# Reviewing a minibinder against a mixed charged and hydrophobic site on CdiI

The target, a CdiI immunity protein domain-containing protein from Erwiniaceae, poses a problem of mixed chemistry. Its largely helical site sets aliphatic and aromatic side chains among both acids and bases, so a binder has to cover nonpolar surface while leaving nearby charges paired or exposed to water.

Target sequence: MKKYESMRLFFKIFFGQDAEVWGETYQEIIDAYVVFQDGVDEQLIVEVDDFLACYPDNSSAKPALEKFCGGMSYLRPSPVEFLIWLSAYLKQKREAQ

Starting minibinder, 91 residues: PIKKFEVFSVEGNTLTIPQDENIYNVEEMFSKESLELLKIFFADKYGLNAEDLKVEFKDDADAFKDEKQYRKFAAQAEALFDVTKEELENE

In silico complex, binder last:
């Protein structure tokens, strides 16, 4: 089993070159993900939280994102701030189910 | 809630892919290599043998009613190709 496989597939599908087909904002893109998965993938949350624990600052997170997820250098406001938001938002959507 | 949109399904040893040849001929977008990558991915996901998995294209006029839905399907398919190919090359 490859480390961070769910994160990698998630970013390639939803934050790839055609990300705008899912939504115009990060929140809209995640909402579309939740619709297509009919819920939230627990493994995605686990992987994002583990990633943040292993790479808690942008200087370590950026190379790790390049290595494991194919280079998410444009995540706003920064990769770490985005991932913190993503984890919280996914948990919020999970609880709303 | 919005009706779930899934373009790939597996029942038994059959991987079903929707198509609508009036708008998009999905079968023609898949090479032999890309179909084998999909079979590897889904066989692993469902604990099956990729060699036993069969691909079936099923007419579904609602699957690709506009270009945006087709682009969503293409994004999913290409991501699966990339991830599976990269994993095989690292093995």
């Amino acid at each position: 089993m490859k480390k961070y496989e769910s994160m990698r597939l998630f970013f390639k599908i939803f934050f790839g070159q055609d990300a705008e087909v899912w939504g115009e904002t990060y929140q809209e893109i995640i909402d579309a993900y939740v619709v297509f998965q009919d819920g939230v993938d627990e493994q995605l949350i686990v992987e994002v939280d583990d990633f943040l624990a292993c790479y808690p600052d942008n200087s370590s997170a950026k190379p790790a994102l390049e290595k494991f997820c194919g280079g998410m250098s444009y995540l706003r406001p920064s990769p770490v701030e985005f991932l913190i938001w993503l984890s919280a938002y996914l948990k919020q959507k999970r609880e709303a189910q | 809630p919005i009706k779930k949109f899934e373009v790939f399904s597996v029942e038994g040893n059959t991987l079903t892919i929707p198509q609508d040849e009036n708008i998009y001929n999905v079968e023609e977008m898949f090479s032999k290599e890309s179909l084998e990558l999909l079979k590897i991915f889904f066989a692993d996901k469902y604990g099956l043998n990729a060699e036993d998995l069969k691909v079936e294209f099923k007419d579904d006029a609602d699957a690709f009613k506009d270009e945006k839905q087709y682009r969503k399907f293409a994004a999913q398919a290409e991501a699966l190709f990339d991830v599976t190919k990269e994993e095989l090359e690292n093995e």

No experiment stands behind these structures or binding outcomes; all are computed predictions.

The starting binder engages mainly through its second helix, which runs from K68, beside target V21, to E87, beside target K2. Binder F41, on the first helix, rests against target L9. Each round makes one mutation in the best design so far and is judged against that design.

## Round 1: L80->I

Given L80->I, the model expects improved binding. Leucine on the binder's second helix lies against target L9, whereas isoleucine holds no consistent target contact. Elsewhere, binder E6 comes to rest on target F36. The beta-branched side chain may alter how the binder sits, though the local contacts do not explain the gain. I80 is carried forward.

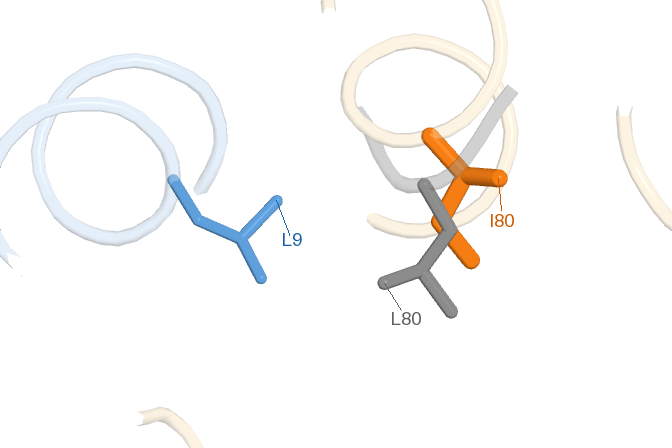
L80->I beside target L9, with the old side chain in gray, the new one in orange and target residues in blue. Here and below, any dashes link polar atoms that lie close in one sampled model; some don't hold up in repeat predictions, and the text doesn't count them.

## Round 2: K68->M

When K68->M is applied, predicted binding weakens. The binder's lysine leans on target V21, and the methionine variant cannot be placed reliably. Methionine could offer similar nonpolar contact, so the missing charge or polarity may be responsible. K68 stays.

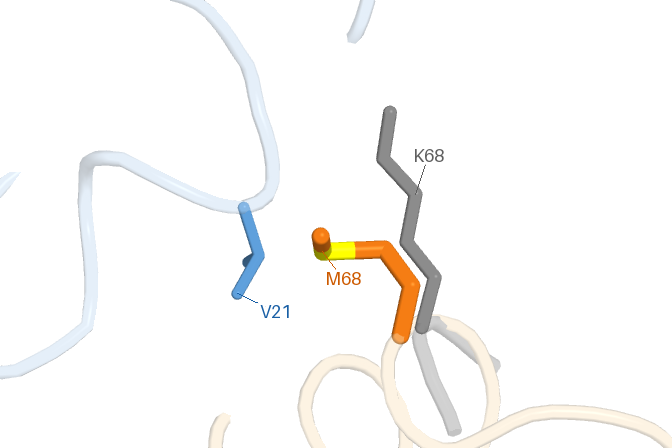
K68->M beside target V21.

## Round 3: R71->H

Carrying R71->H, the binder is predicted to attach far less firmly. Arginine on the second helix forms salt bridges with target D18 and E20 and lies against V21. Histidine is shorter, ring-shaped and mostly neutral, but without a dependable model of the complex it is unclear which difference matters. The mutation is dropped.

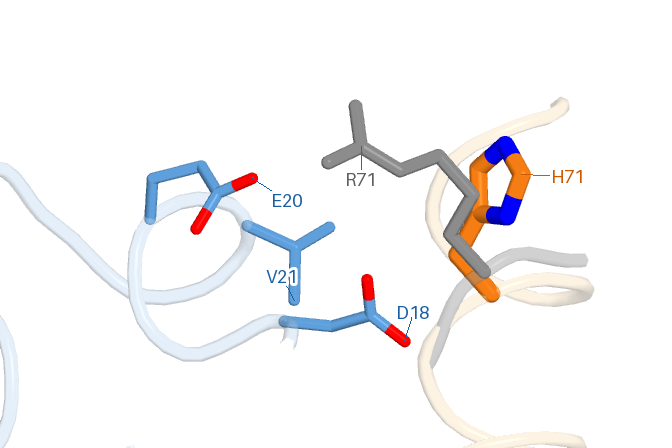
R71->H with target D18, E20 and V21.

## Round 4: R71->N

Given R71->N, the model expects greatly diminished binding. A short, neutral amide replaces the arginine that spans target D18, E20 and V21, and again no trustworthy bound arrangement emerges. Asparagine is a poor helix former with little nonpolar surface, and either trait could contribute. R71 stays.

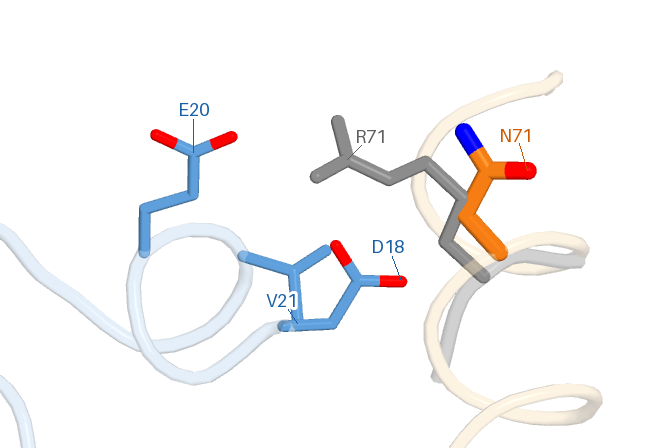
R71->N laid onto the earlier design's pose, near target D18, E20 and V21.

## Round 5: E6->G

When E6->G is applied, modelled binding strengthens. The glutamate, in a binder loop, touches target F36, while glycine makes a backbone hydrogen bond to target Q37, which binder K4 no longer does. Binder F5 now meets target Q37, and binder V7 meets target F36. Glycine's flexibility plausibly lets this segment settle with a nonpolar group against the aromatic ring. G6 is carried forward.

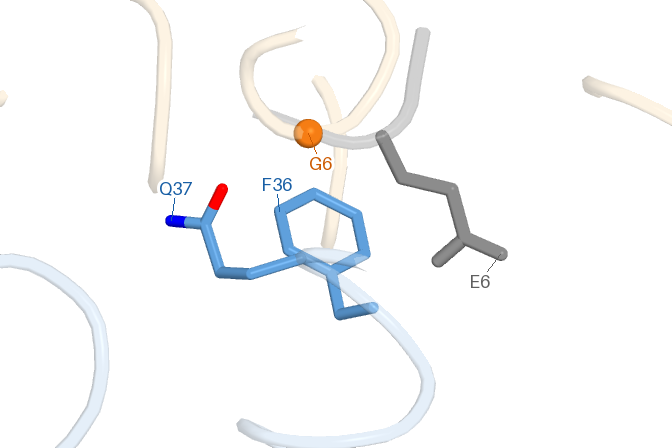
E6->G near target F36 and Q37, with the old binder laid onto the new pose.

## Round 6: K72->M

Carrying K72->M, the binder is expected to hold much less firmly. Lysine on the second helix lies across target V21 and W22. Methionine keeps W22 but trades V21 for target A32 and F36. Binder K68 also reaches W22, while R71 loses its salt bridge to target E20 and F5 leaves target Q37. The new hydrophobic contacts apparently cannot make up for the lost charge and this rearrangement. K72 stays.

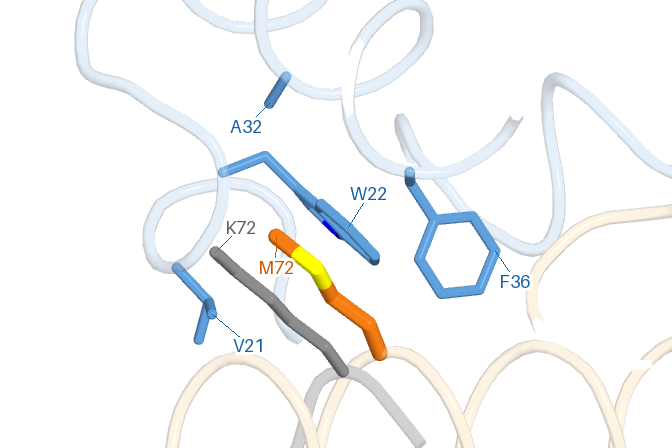
K72->M among target V21, W22, A32 and F36.

## Round 7: K72->R

Given K72->R, the model expects essentially unaltered binding. Arginine preserves the contacts with target V21 and W22 and adds a hydrogen bond to the V21 backbone, while binder D82 loses a salt bridge to target K12. Either long cation seems to serve, perhaps because positive charge suits the tryptophan ring and the nearby acids. With no gain, lysine is retained.

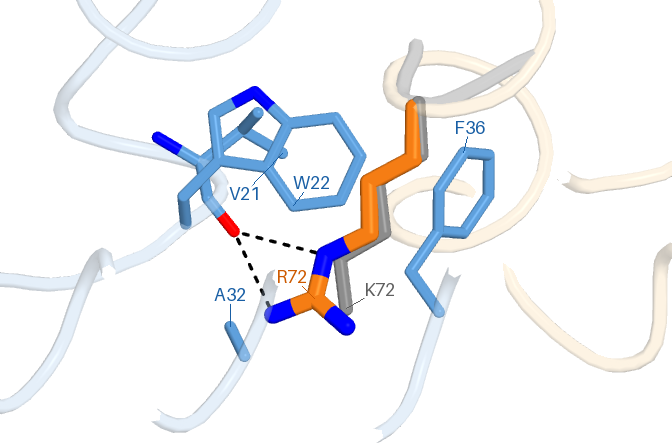
K72->R among target V21, W22, A32 and F36.

## Round 8: E86->Q

When E86->Q is applied, predicted binding persists almost unchanged. Glutamate, late in the second helix, pairs with target R8, which glutamine only grazes. The bridge from binder D82 to target K12 also disappears. These ion pairs may be worth little, as is common where water competes for the charges. E86 stays.

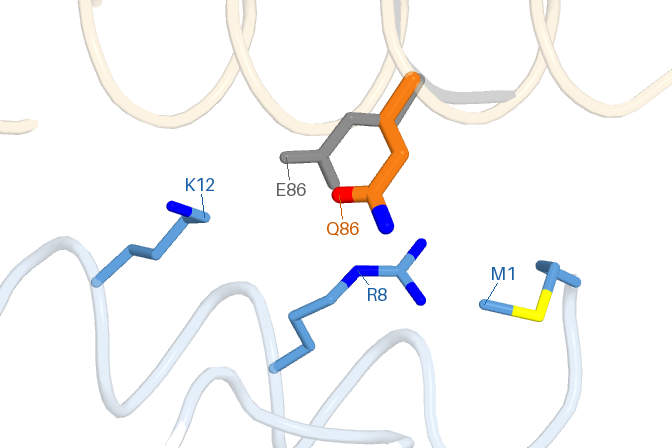
E86->Q with target M1, R8 and K12.

## Round 9: E87->D

Carrying E87->D, the binder is predicted to attach more firmly. Glutamate at the end of the second helix touches target K2 and the like-charged E5. Aspartate keeps K2, no longer presses on E5 although their charges remain close, and forms a salt bridge with target R8. Target K12 meanwhile switches its salt bridge from binder D82 to E86. The shorter acid appears to fit this cluster of charges better, and D87 is carried forward.

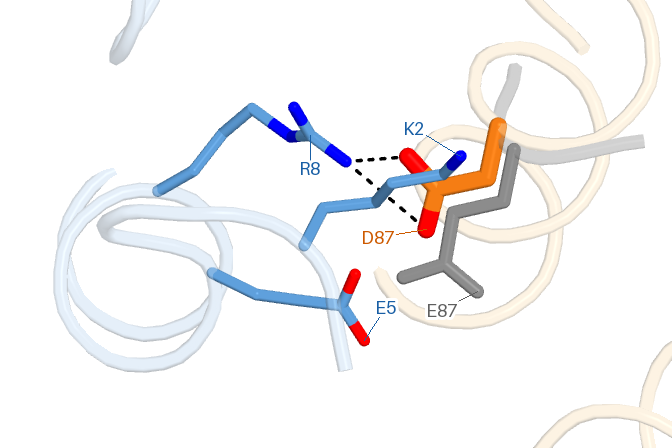
E87->D with target K2, E5 and R8.

## Round 10: E91->Q

Given E91->Q, the model expects much the same binding. The binder's last residue sits in a loop and only brushes target K2 as either acid or amide, so its charge probably contributes little. E91 stays.

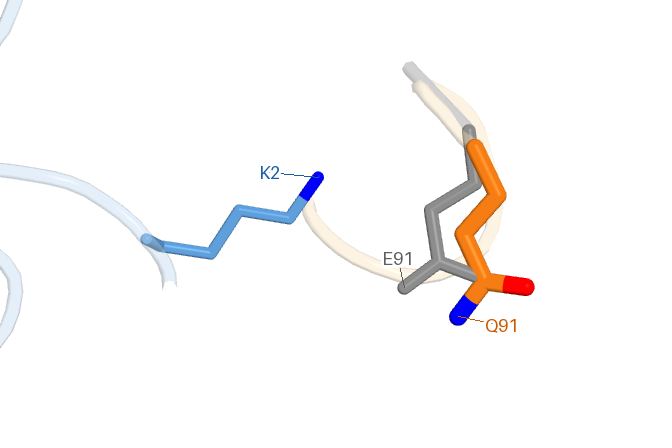
E91->Q beside target K2.

## Round 11: V7->F

When V7->F is applied, computed binding strengthens. Both side chains reach target F36 from the binder's loop, but phenylalanine offers a broader surface and the chance of ring-to-ring contact. That seems to outweigh losing the backbone hydrogen bond from binder G6 to target Q37 and the contact of binder V83 with target E5. F7 is carried forward.

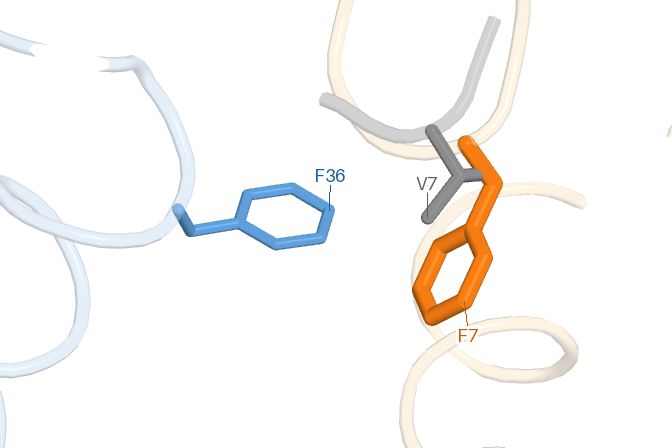
V7->F beside target F36.

## Round 12: I80->V

Carrying I80->V, the binder is expected to attach with about equal firmness. Both residues merely skim target L9. Since both are beta-branched and the original leucine is not, shape near the backbone may matter more here than reach. I80 stays.

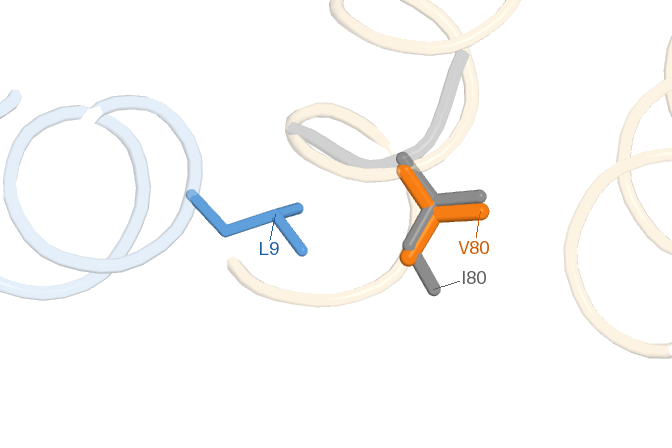
I80->V beside target L9.

## Round 13: K72->E

Given K72->E, the model expects sharply diminished binding. Glutamate still lies on target V21 and W22, but binder Q76 loses target I13, and binder V83 loses a backbone hydrogen bond to target R8. Repulsion from target D18 and E20 is a possible cause. Together with the methionine and arginine results, this suggests that position 72 needs positive charge. K72 stays.

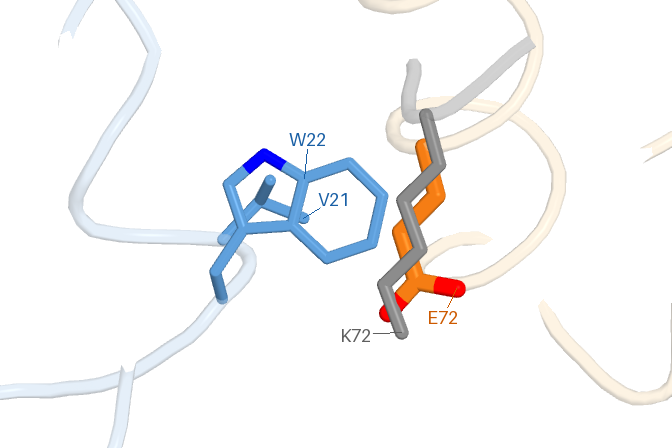
K72->E with target V21 and W22.

## Round 14: R71->V

When R71->V is applied, predicted binding remains about level. Valine gives up the salt bridges to target D18 and E20 but sits against D18 and V21. The bridges therefore look dispensable, at least in this design. Nonpolar contact with V21 may be what arginine and valine supply better than histidine or asparagine, although those two are tested in an earlier background. R71 is retained.

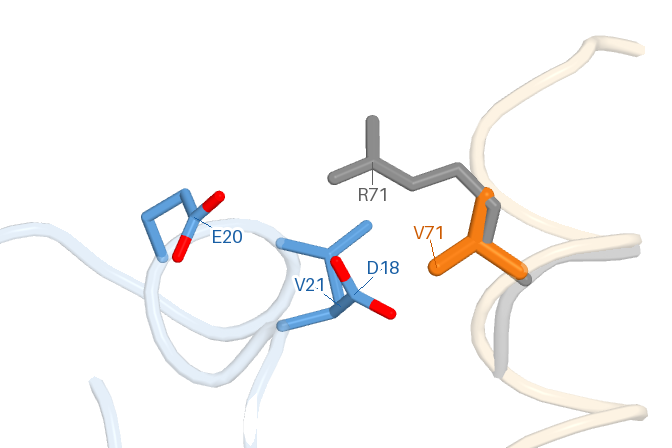
R71->V with target D18, E20 and V21.

## Round 15: A79->Q

Carrying A79->Q, the binder is predicted to attach far less firmly. Alanine, midway along the second helix, tucks against target K12 and I13, and the glutamine variant yields no reliable complex. The likely reading is that the helices approach too closely here for a longer, polar side chain. A79 stays.

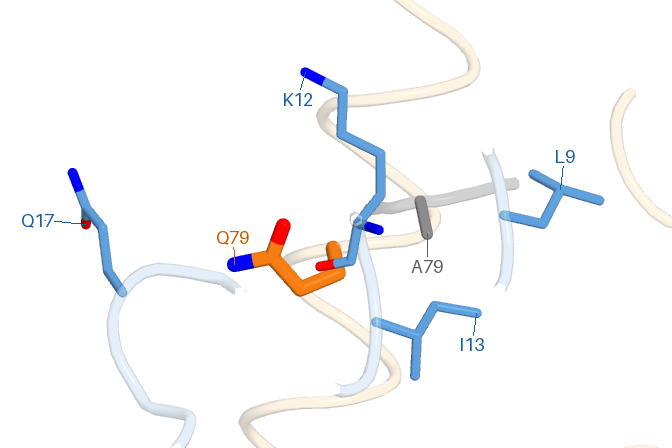
A79->Q with target L9, K12, I13 and Q17.

## Round 16: A79->Y

Given A79->Y, the model expects severely diminished binding. With a large ring replacing the methyl group that meets target K12 and I13, the binder's placement is again uncertain. An amide and an aromatic both fare badly, which points to size as the shared problem. The mutation is dropped.

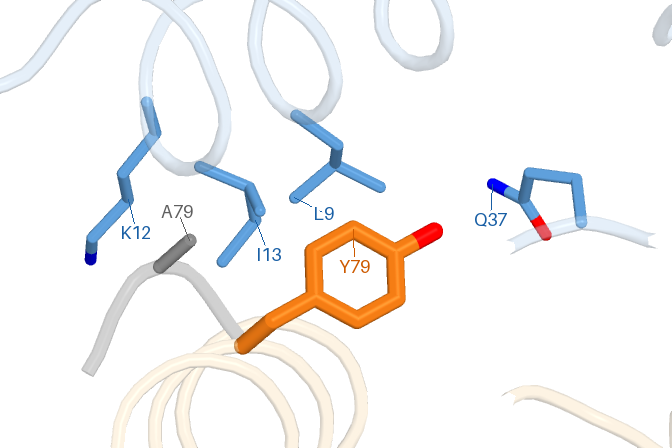
A79->Y with target L9, K12, I13 and Q37.

## Round 17: F5->S

When F5->S is applied, modelled binding holds roughly steady. Phenylalanine, on the binder's first strand, rests on target L9 at this stage, whereas serine only grazes target Q37. Binder K68 also loses its contact with target V21. Neither lost contact seems essential, perhaps because other binder residues cover L9 and V21. F5 stays.

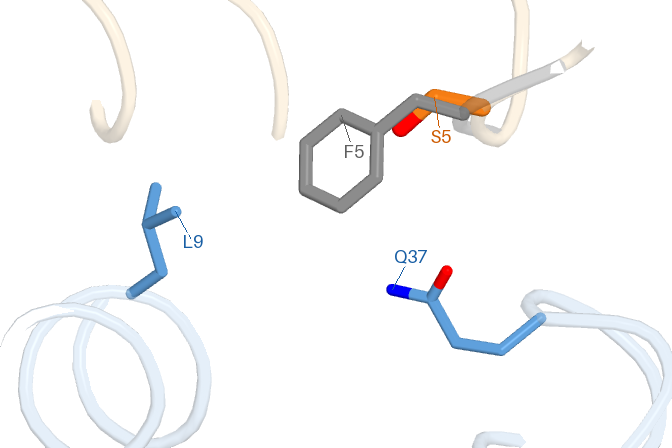
F5->S with target L9 and Q37.

## The combined design: E6->G + V7->F + L80->I + E87->D

The best design overall is the one from round 11. It is predicted to bind far better than the start, and its interface is modelled with confidence.

Final sequence: PIKKFGFFSVEGNTLTIPQDENIYNVEEMFSKESLELLKIFFADKYGLNAEDLKVEFKDDADAFKDEKQYRKFAAQAEAIFDVTKEDLENE

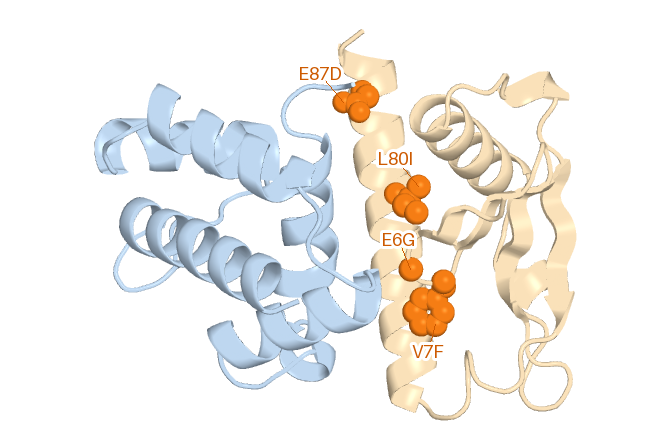
The final complex, with the target in pale blue, the binder in pale orange and the side chains that differ from the start as orange spheres.

## What this target wants from a binder

The predictions favor a helix laid across the site, with a very small side chain at binder position 79 against target K12 and I13, and a long cation at 72 over target V21 and W22. They prefer lysine to methionine at 68 and accept arginine or valine at 71. Binder F41, Q76 and V83 help cover target L9, I13 and F36, but no round tests alternatives to them.

Around that core, the predictions favor glycine at binder position 6, an aromatic ring at 7 facing target F36, a beta-branched residue at 80, and a short acid at 87 that pairs with target R8. Binder positions 5, 86 and 91 tolerate the neutral polar replacements tried. Binder D44 and D87 remain near the like charge of target E5, at an unknown cost.

The predictions weigh most heavily against bulk at 79, a neutral or acidic side chain at 72, and histidine or asparagine at 71.